# A minibinder against a Rhodospirillales protein-tyrosine-phosphatase

Target sequence: MRLLFVCTGNICRSPTAEAVMRAKLKAAGLDGRVEVDSCGTTGWHVGEPPSGPALEVAGVRGYDLSDQRARQIAADDFERFDRIFAMDRGHHGHLLALCPDGRFNRLRLFREASARQGESLDVPDPYGLGIAAYETAFEMIERGCEAILEEVRAELDGEPAPGAGDTHP

Starting binder sequence: QEEEEEDIDDLIYEIVLEAREQENRRKFRELLRFIKRIRKAYREDRGGRREIRERLREILERIRRERRRRR

Computed backbone of the complex, before any changes:
């Protein structure tokens, strides 16, 4: 199974989601079955590492993004990846416009499974808004990756039958 | 009183989310092809943006009514 995270420049939101998801998959023993990548809707930052604030906020929390380099989405990404997560609804609209017929079911909004009632469905763009904006985006991304991990785990292994053991939180 | 213009990508996402649960994959694909064309026309700003948003809202409401009947 292959997961792709997509934002505008691939230097803030989507590289953070990639690193966090990769770490969660490894902790769950799924890193041999699920691969992750990220890209941008534009080529503005191709070849660049993640932004300094993204590196800092993730680094303080134990995630290393420093080996990532920005790339732009390519046509074959819609064939290579089983699930493609737009970091916001604008990215989703961009991806929808590029998506080949028959691949629409692969497009998802990143926060679809994690946003609570009344919360934004978008991971806000932190670029140029200071470290607190990056921290807010990080927290949303970590919650989103946890929800996606639960969906992926359930799909790969099947959920245990109810009544096989414990039904409590 | 002037209302803020709703972002069509917000409406488009709501339509996609509601329509994804449809059992008829052919109708789902046809709807998404239509949405791609109407989104392109909207972004090119050739007139009719109000009508495009109204059409998208009508589609969303129809899908929501159909889902309520089936649930």
């Amino acid at each position: 199974m292959r997961l792709l995270f997509v934002c505008t420049g691939n230097i803030c939101r989507s590289p953070t989601a990639e690193a966090v998801m990769r770490a969660k998959l490894k902790a769950a023993g799924l890193d041999g079955r699920v691969e992750v990548d990220s890209c941008g809707t534009t080529g503005w930052h191709v070849g660049e590492p993640p932004s300094g604030p993204a590196l800092e906020v993730a680094g303080v929390r134990g995630y290393d993004l420093s080996d990532q380099r920005a790339r732009q989405i390519a046509a074959d990404d819609f064939e290579r990846f089983d699930r493609i997560f737009a970091m916001d609804r604008g990215h989703h609209g961009h991806l929808l416009a590029l998506c080949p017929d028959g691949r629409f079911n692969r497009l998802r909004l990143f926060r679809e499974a994690s946003a609570r009632q009344g919360e934004s469905l978008d991971v806000p763009d932190p670029y140029g808004l200071g470290i607190a904006a990056y921290e807010t985006a990080f927290e949303m991304i970590e919650r989103g990756c946890e929800a996606i991990l639960e969906e992926v785990r359930a799909e790969l292994d099947g959920e245990p039958a109810p009544g096989a053991g414990d039904t409590h939180p | 009183q002037e209302e803020e213009e709703e972002d069509i990508d917000d409406l488009i996402y709501e339509i996609v989310l509601e329509a994804r649960e449809q059992e008829n994959r052919r109708k789902f694909r046809e709807l998404l092809r239509f949405i791609k064309r109407i989104r392109k026309a909207y972004r090119e700003d050739r007139g009719g943006r109000r009508e495009i948003r109204e059409r998208l809202r009508e589609i969303l409401e129809r899908i929501r009514r159909e889902r309520r009947r089936r649930r």

The target is a protein-tyrosine-phosphatase from Rhodospirillales, and the 71-residue binder meets it with two helices. Binder helix 1 lies against target R89, G90, H92, L109 and L121, with salt bridges from binder D10 to target R89 and from binder R20 to target E112. Binder helix 2 covers target G93, L96 and A97 and reaches C99, D101 and F104. All structures and outcomes here are computed: each verdict comes from a modelled interface, with no experiment behind it.

## The contacts at target G90 and F104

The first variant makes the binder changes D9E and R33M, and is predicted to bind much worse than the start. In the starting design, D9 on helix 1 rests against target G90, while R33 on helix 2 forms a salt bridge with target D101. Glutamate keeps the charge but is longer, and methionine cannot form a salt bridge. The variant has no reliable modelled placement, so these remain possible causes only.

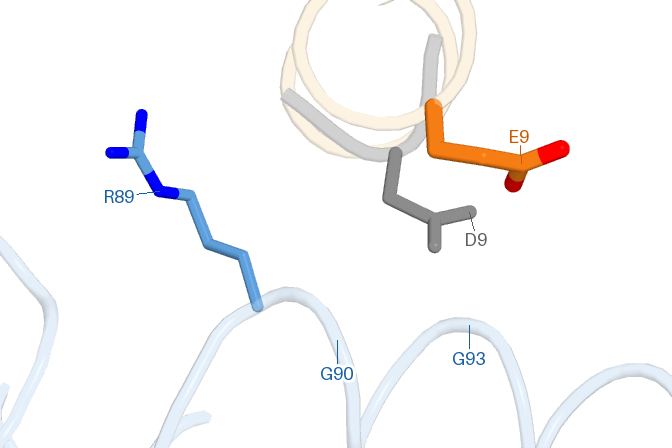
Binder change D9E near target R89, G90 and G93, with the old side chain in gray, the new one in orange and target residues in blue. Here and below, any dashes link polar atoms that lie close in one sampled model; the text follows the consensus of the predictions, so the two can differ.

D9F with L32M is also computed to be strongly unfavorable. Binder L32 originally lies against target F104, and methionine keeps that position hydrophobic. Phenylalanine at 9 puts a large ring where a short acid met target G90. The model cannot place this binder with confidence, leaving each change's share unclear.

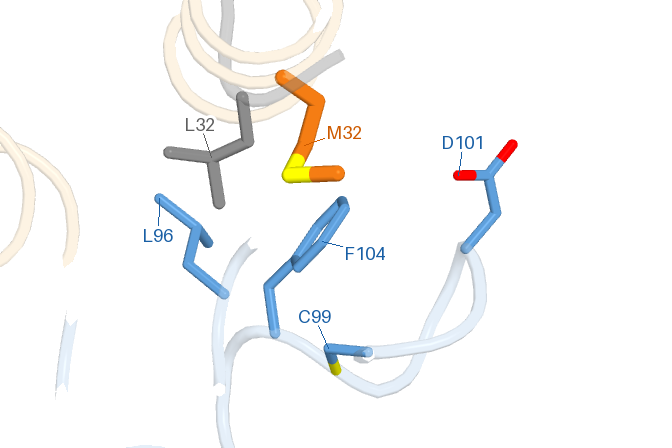
L32M, laid onto the earlier design's pose, with target L96, C99, D101 and F104.

The calculation disfavors L32Y with R33K. Tyrosine brings a rigid ring and a hydroxyl to the contact with target F104. Lysine keeps the positive charge that faced target D101, but has a shorter reach than arginine and fewer hydrogen-bond donors. Either could spoil the fit, though the predicted arrangement is too uncertain to show how.

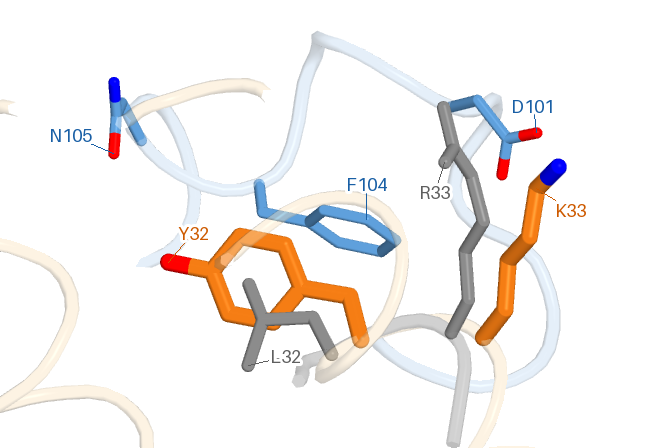
L32Y and R33K beside target D101, F104 and N105.

Combining L32M with I35L is predicted to stabilize the complex greatly. M32 lies against target F104 as leucine did, and L35, like isoleucine, only grazes target L96. The difference appears nearby, where binder F28 and R33 now also pack against F104. A flexible methionine, or leucine's greater preference for helices, may let helix 2 settle around that ring, but neither change is tested alone. Both are carried forward in the best design so far.

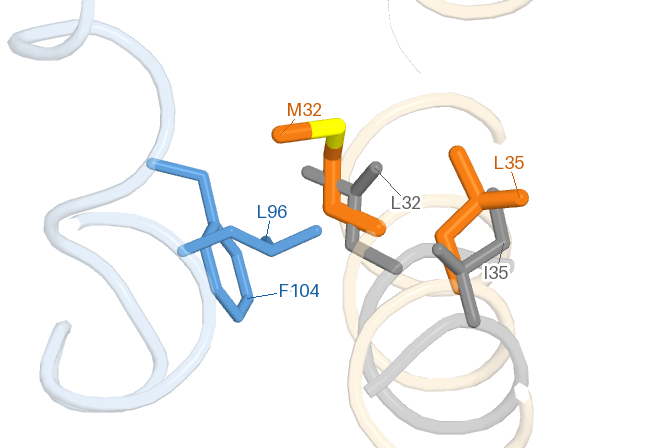
L32M and I35L with target L96 and F104.

## The target helix and its flanks

Y13I with R39Y makes the binder far less likely to bind, by the model. Y13 on helix 1 sits among target R89, H92, L109 and L121 and hydrogen-bonds to E112. The smaller isoleucine keeps R89, H92 and L109 but loses L121 and the hydrogen bond. On helix 2, tyrosine at 39 touches target G93 and A97 but lacks the hydrogen bond that R39 makes to the G93 backbone in the best design so far. Both positions give up a polar anchor, which may explain the loss.

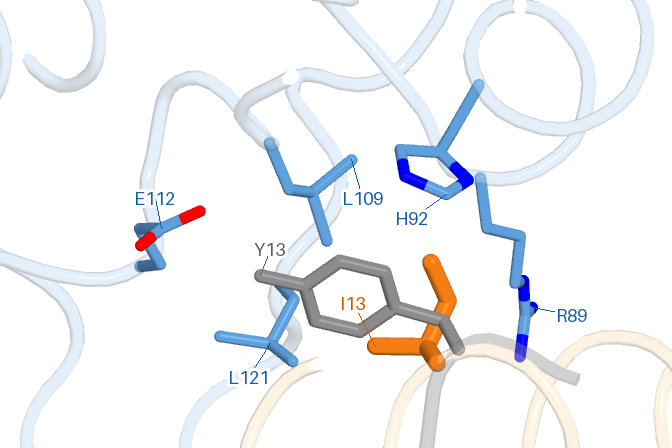
Y13I among target R89, H92, L109, E112 and L121.

The pair R33K and K36F is predicted to destabilize the complex severely. Binder K36 lies across target L96, A97 and F104 and hydrogen-bonds to the backbone of C99. A phenylalanine side chain cannot make that bond, and lysine at 33 may not reproduce arginine's fit against target D101 and F104. No dependable pose emerges to check either idea.

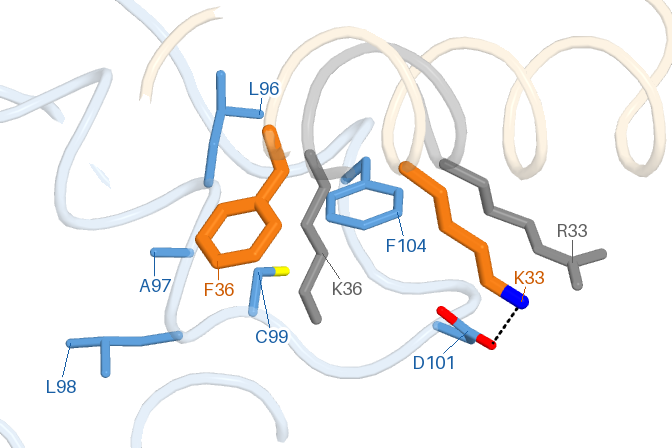
K36F and R33K with target L96, A97, L98, C99, D101 and F104.

For I12M with R33V, the computed effect is strongly unfavorable. Position 12 on helix 1 only brushes target L96, before and after. V33 still touches target D101 and F104 but cannot keep the salt bridge, and valine is a poor helix former. Binder K36 pairs with D101 instead, while Y13 gains a hydrogen bond to the target L109 backbone and loses L121. The substitute salt bridge does not appear to compensate.

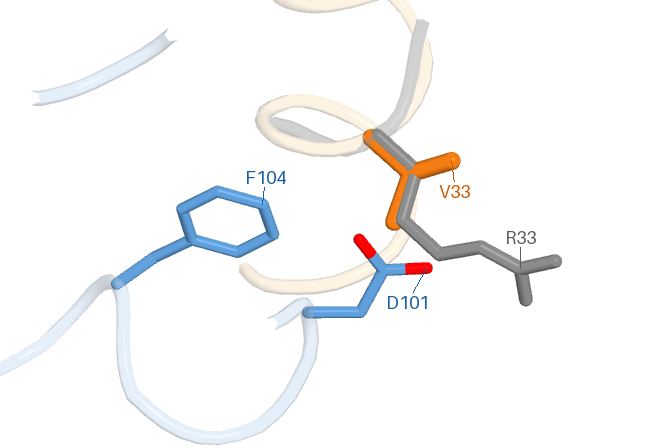
R33V next to target D101 and F104.

A variant carrying D9F and F34A is predicted to bind much worse. Binder F34 on helix 2 has no steady target contact, though trimming it to alanine could weaken the binder's own packing. D9F again sets a bulky ring by target G90 and again comes without a trustworthy pose. The repetition casts suspicion on D9F without isolating it.

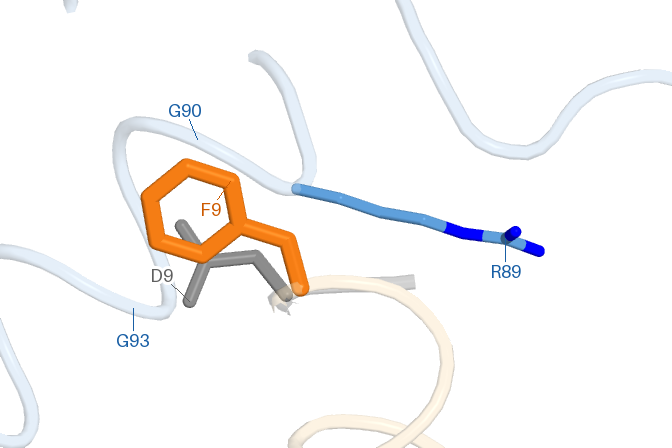
D9F near target R89, G90 and G93.

Y13W with R25S is favored by the calculation. W13 keeps the contacts with target R89, H92 and L109, gives up L121, and packs against E112 where tyrosine made a hydrogen bond. Its broad ring plausibly suits this surface of long side chains and a histidine. Position 25, in the binder's loop, makes no steady target contact as either residue.

Elsewhere, binder E23 gains a salt bridge to target R108 and a contact with N105, and binder R20 packs against R108, while binder L17 leaves target E112. The gain could come from the larger ring, a resettled loop or both. This variant becomes the best design so far, and both changes are kept.

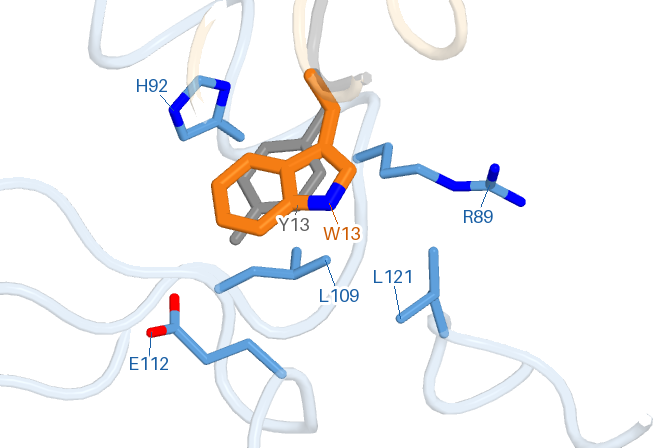
Y13W among target R89, H92, L109, E112 and L121.

## Around target G90 and G93, and away from the site

The calculation strongly disfavors D9Y with R39F. The new rings still touch target G90 and G93 respectively, but F39 cannot hydrogen-bond to the G93 backbone. Binder D10 stops packing against target R89, and binder E23 and N24 lose their contacts with target N105. Glycines leave the target's backbone exposed, so this stretch may suit polar partners better than bulky rings.

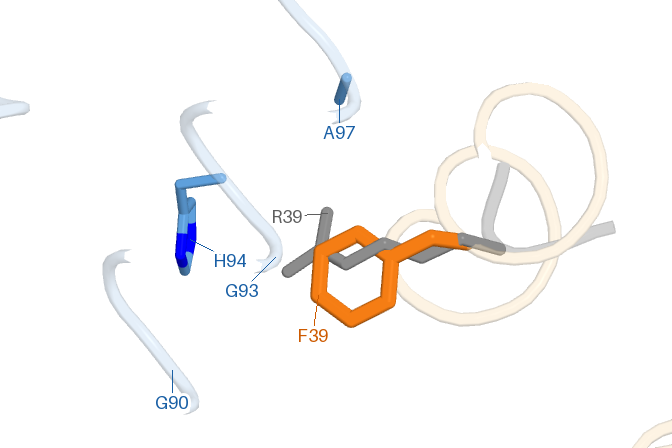
R39F facing target G90, G93, H94 and A97.

Y42S with G48K leaves predicted binding about the same. Position 42 on helix 2 and position 48 in a binder loop have no steady target contact before or after, which fits the neutral result. Binder V16 loses its contact with target H92 at no evident cost. Neither change is kept.

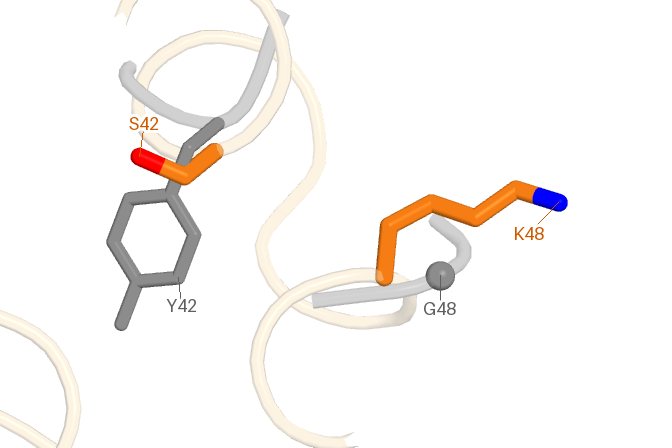
Y42S and G48K, with no target residue close enough to be drawn.

With R29E and R39F, the design is much less likely to bind, by the model. Binder R29 only skims target F104, whereas E29 touches target G102 and hydrogen-bonds to its backbone. F39, however, again lacks the bond to target G93. On helix 1, D9 leaves target G90, and D10 and W13 stop packing against target R89, suggesting that the binder has shifted.

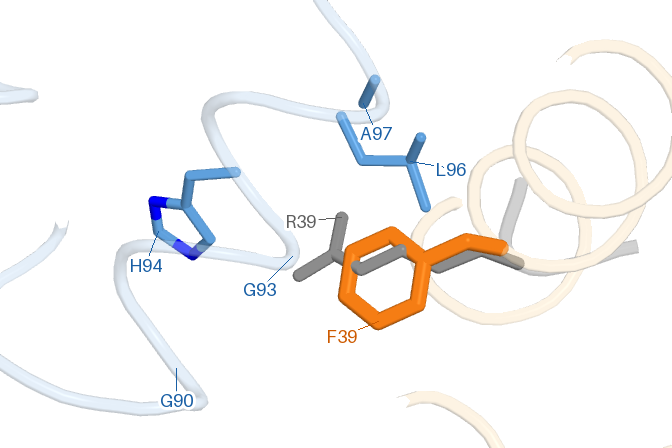
R39F with target G90, G93, H94, L96 and A97.

Pairing R39F with R43E is likewise predicted to destabilize the complex greatly. Binder R43 has no steady contact, and E43 just reaches target A97. The hydrogen bond to target G93 disappears, along with the same helix 1 contacts at G90 and R89. Such similar losses with different partner changes point to R39F as the likely cause.

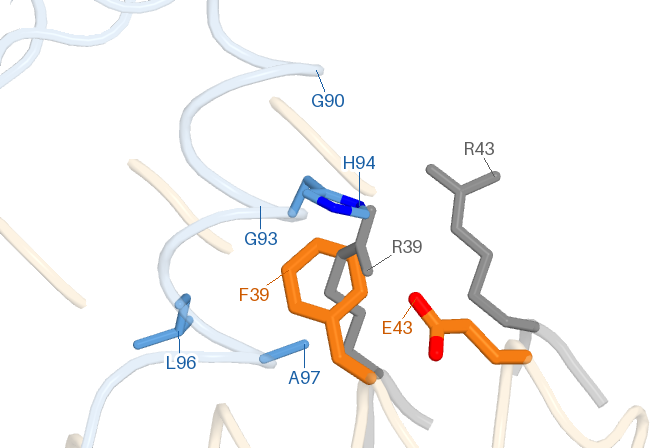
R39F and R43E near target G90, G93, H94, L96 and A97.

## From the binder's loop along helix 2

E23Y with M32L is computed to be unfavorable. Tyrosine in the loop makes no steady target contact, forfeiting E23's salt bridge to target R108 and its packing against N105. Binder N24 also loses its hydrogen bond to N105. The restored L32 touches target L96 and F104, and binder R29 packs against F104 while R33 no longer does. The detached loop is a plausible cause, but the return to leucine may contribute.

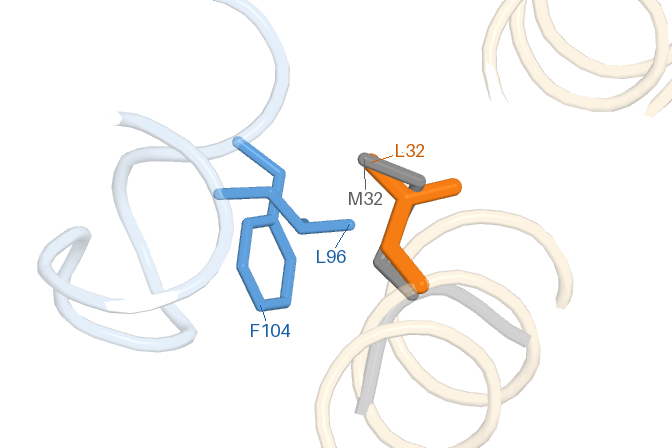
M32L beside target L96 and F104.

D9L together with K36L is predicted to bind far worse. Leucine removes the charge beside target G90. At 36 it could offer hydrophobic contact to target L96 and A97, but it has no amine for the C99 backbone. The modelled placement is unreliable, so this reading rests on chemistry alone.

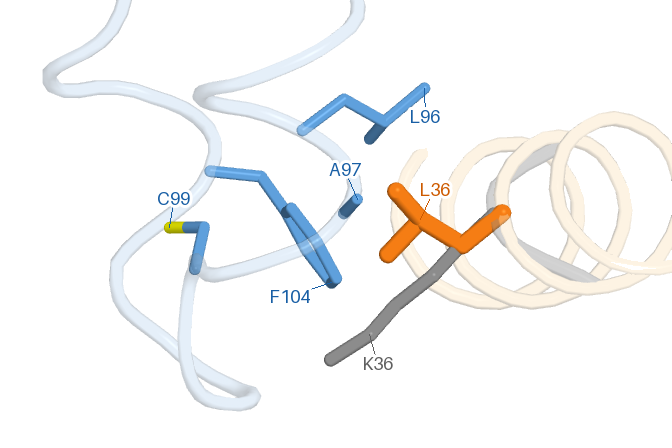
K36L, laid onto the earlier design's pose, with target L96, A97, C99 and F104.

The variant with D9S and R39S is disfavored by the calculation. S9 touches target R89 instead of G90, and S39 touches target A97 instead of G93, losing the backbone hydrogen bond. Binder D10 also stops packing against target R89, and binder E23 leaves target N105. The penalty is milder than with aromatic residues at both positions, but small side chains fall short too, so bulk alone is unlikely to explain those losses.

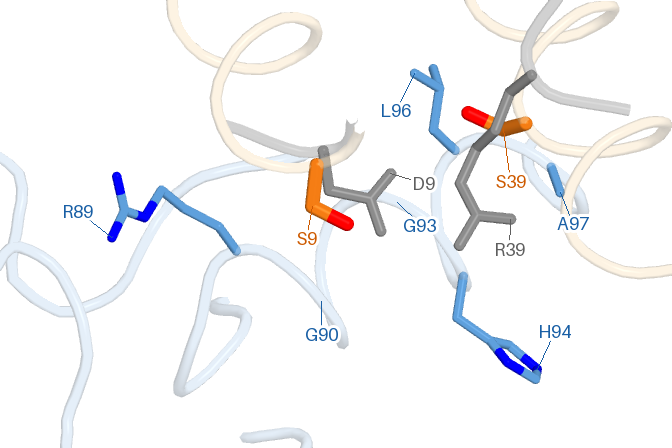
R39S and D9S with target R89, G90, G93, H94, L96 and A97.

## The final interface

The best design overall carries Y13W, R25S, L32M and I35L. It is predicted to bind far better than the start, and its interface is modelled with confidence.

Final binder sequence: QEEEEEDIDDLIWEIVLEAREQENSRKFRELMRFLKRIRKAYREDRGGRREIRERLREILERIRRERRRRR

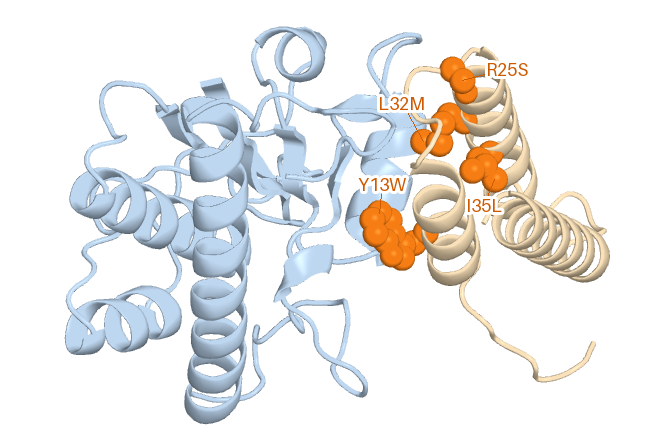
The whole final complex, with the target in pale blue, the binder in pale orange and the side chains that differ from the start as orange spheres.

Because the changes come in pairs, preferences at single positions are inferences. On binder helix 1, the predictions favor a large aromatic at 13, with tryptophan against target R89, H92, L109 and E112. They also favor keeping the short acid D9 by target G90. Binder D10 and R20 supply salt bridges to target R89 and E112, and in the loop, the acidic E23 and polar N24 hold target R108 and N105.

On helix 2, the predictions favor surrounding target F104 with binder F28, M32 and R33, with L35 alongside. They favor long, positively charged side chains that both pack and make polar bonds: R33 for target D101, K36 for the C99 backbone and R39 for the G93 backbone. Binder positions 42 and 48 appear tolerant. The changes to avoid, by these predictions, are aromatic rings at 9 or 39, a smaller aliphatic residue at 13, and replacements that remove the charged groups at 23, 33, 36 or 39.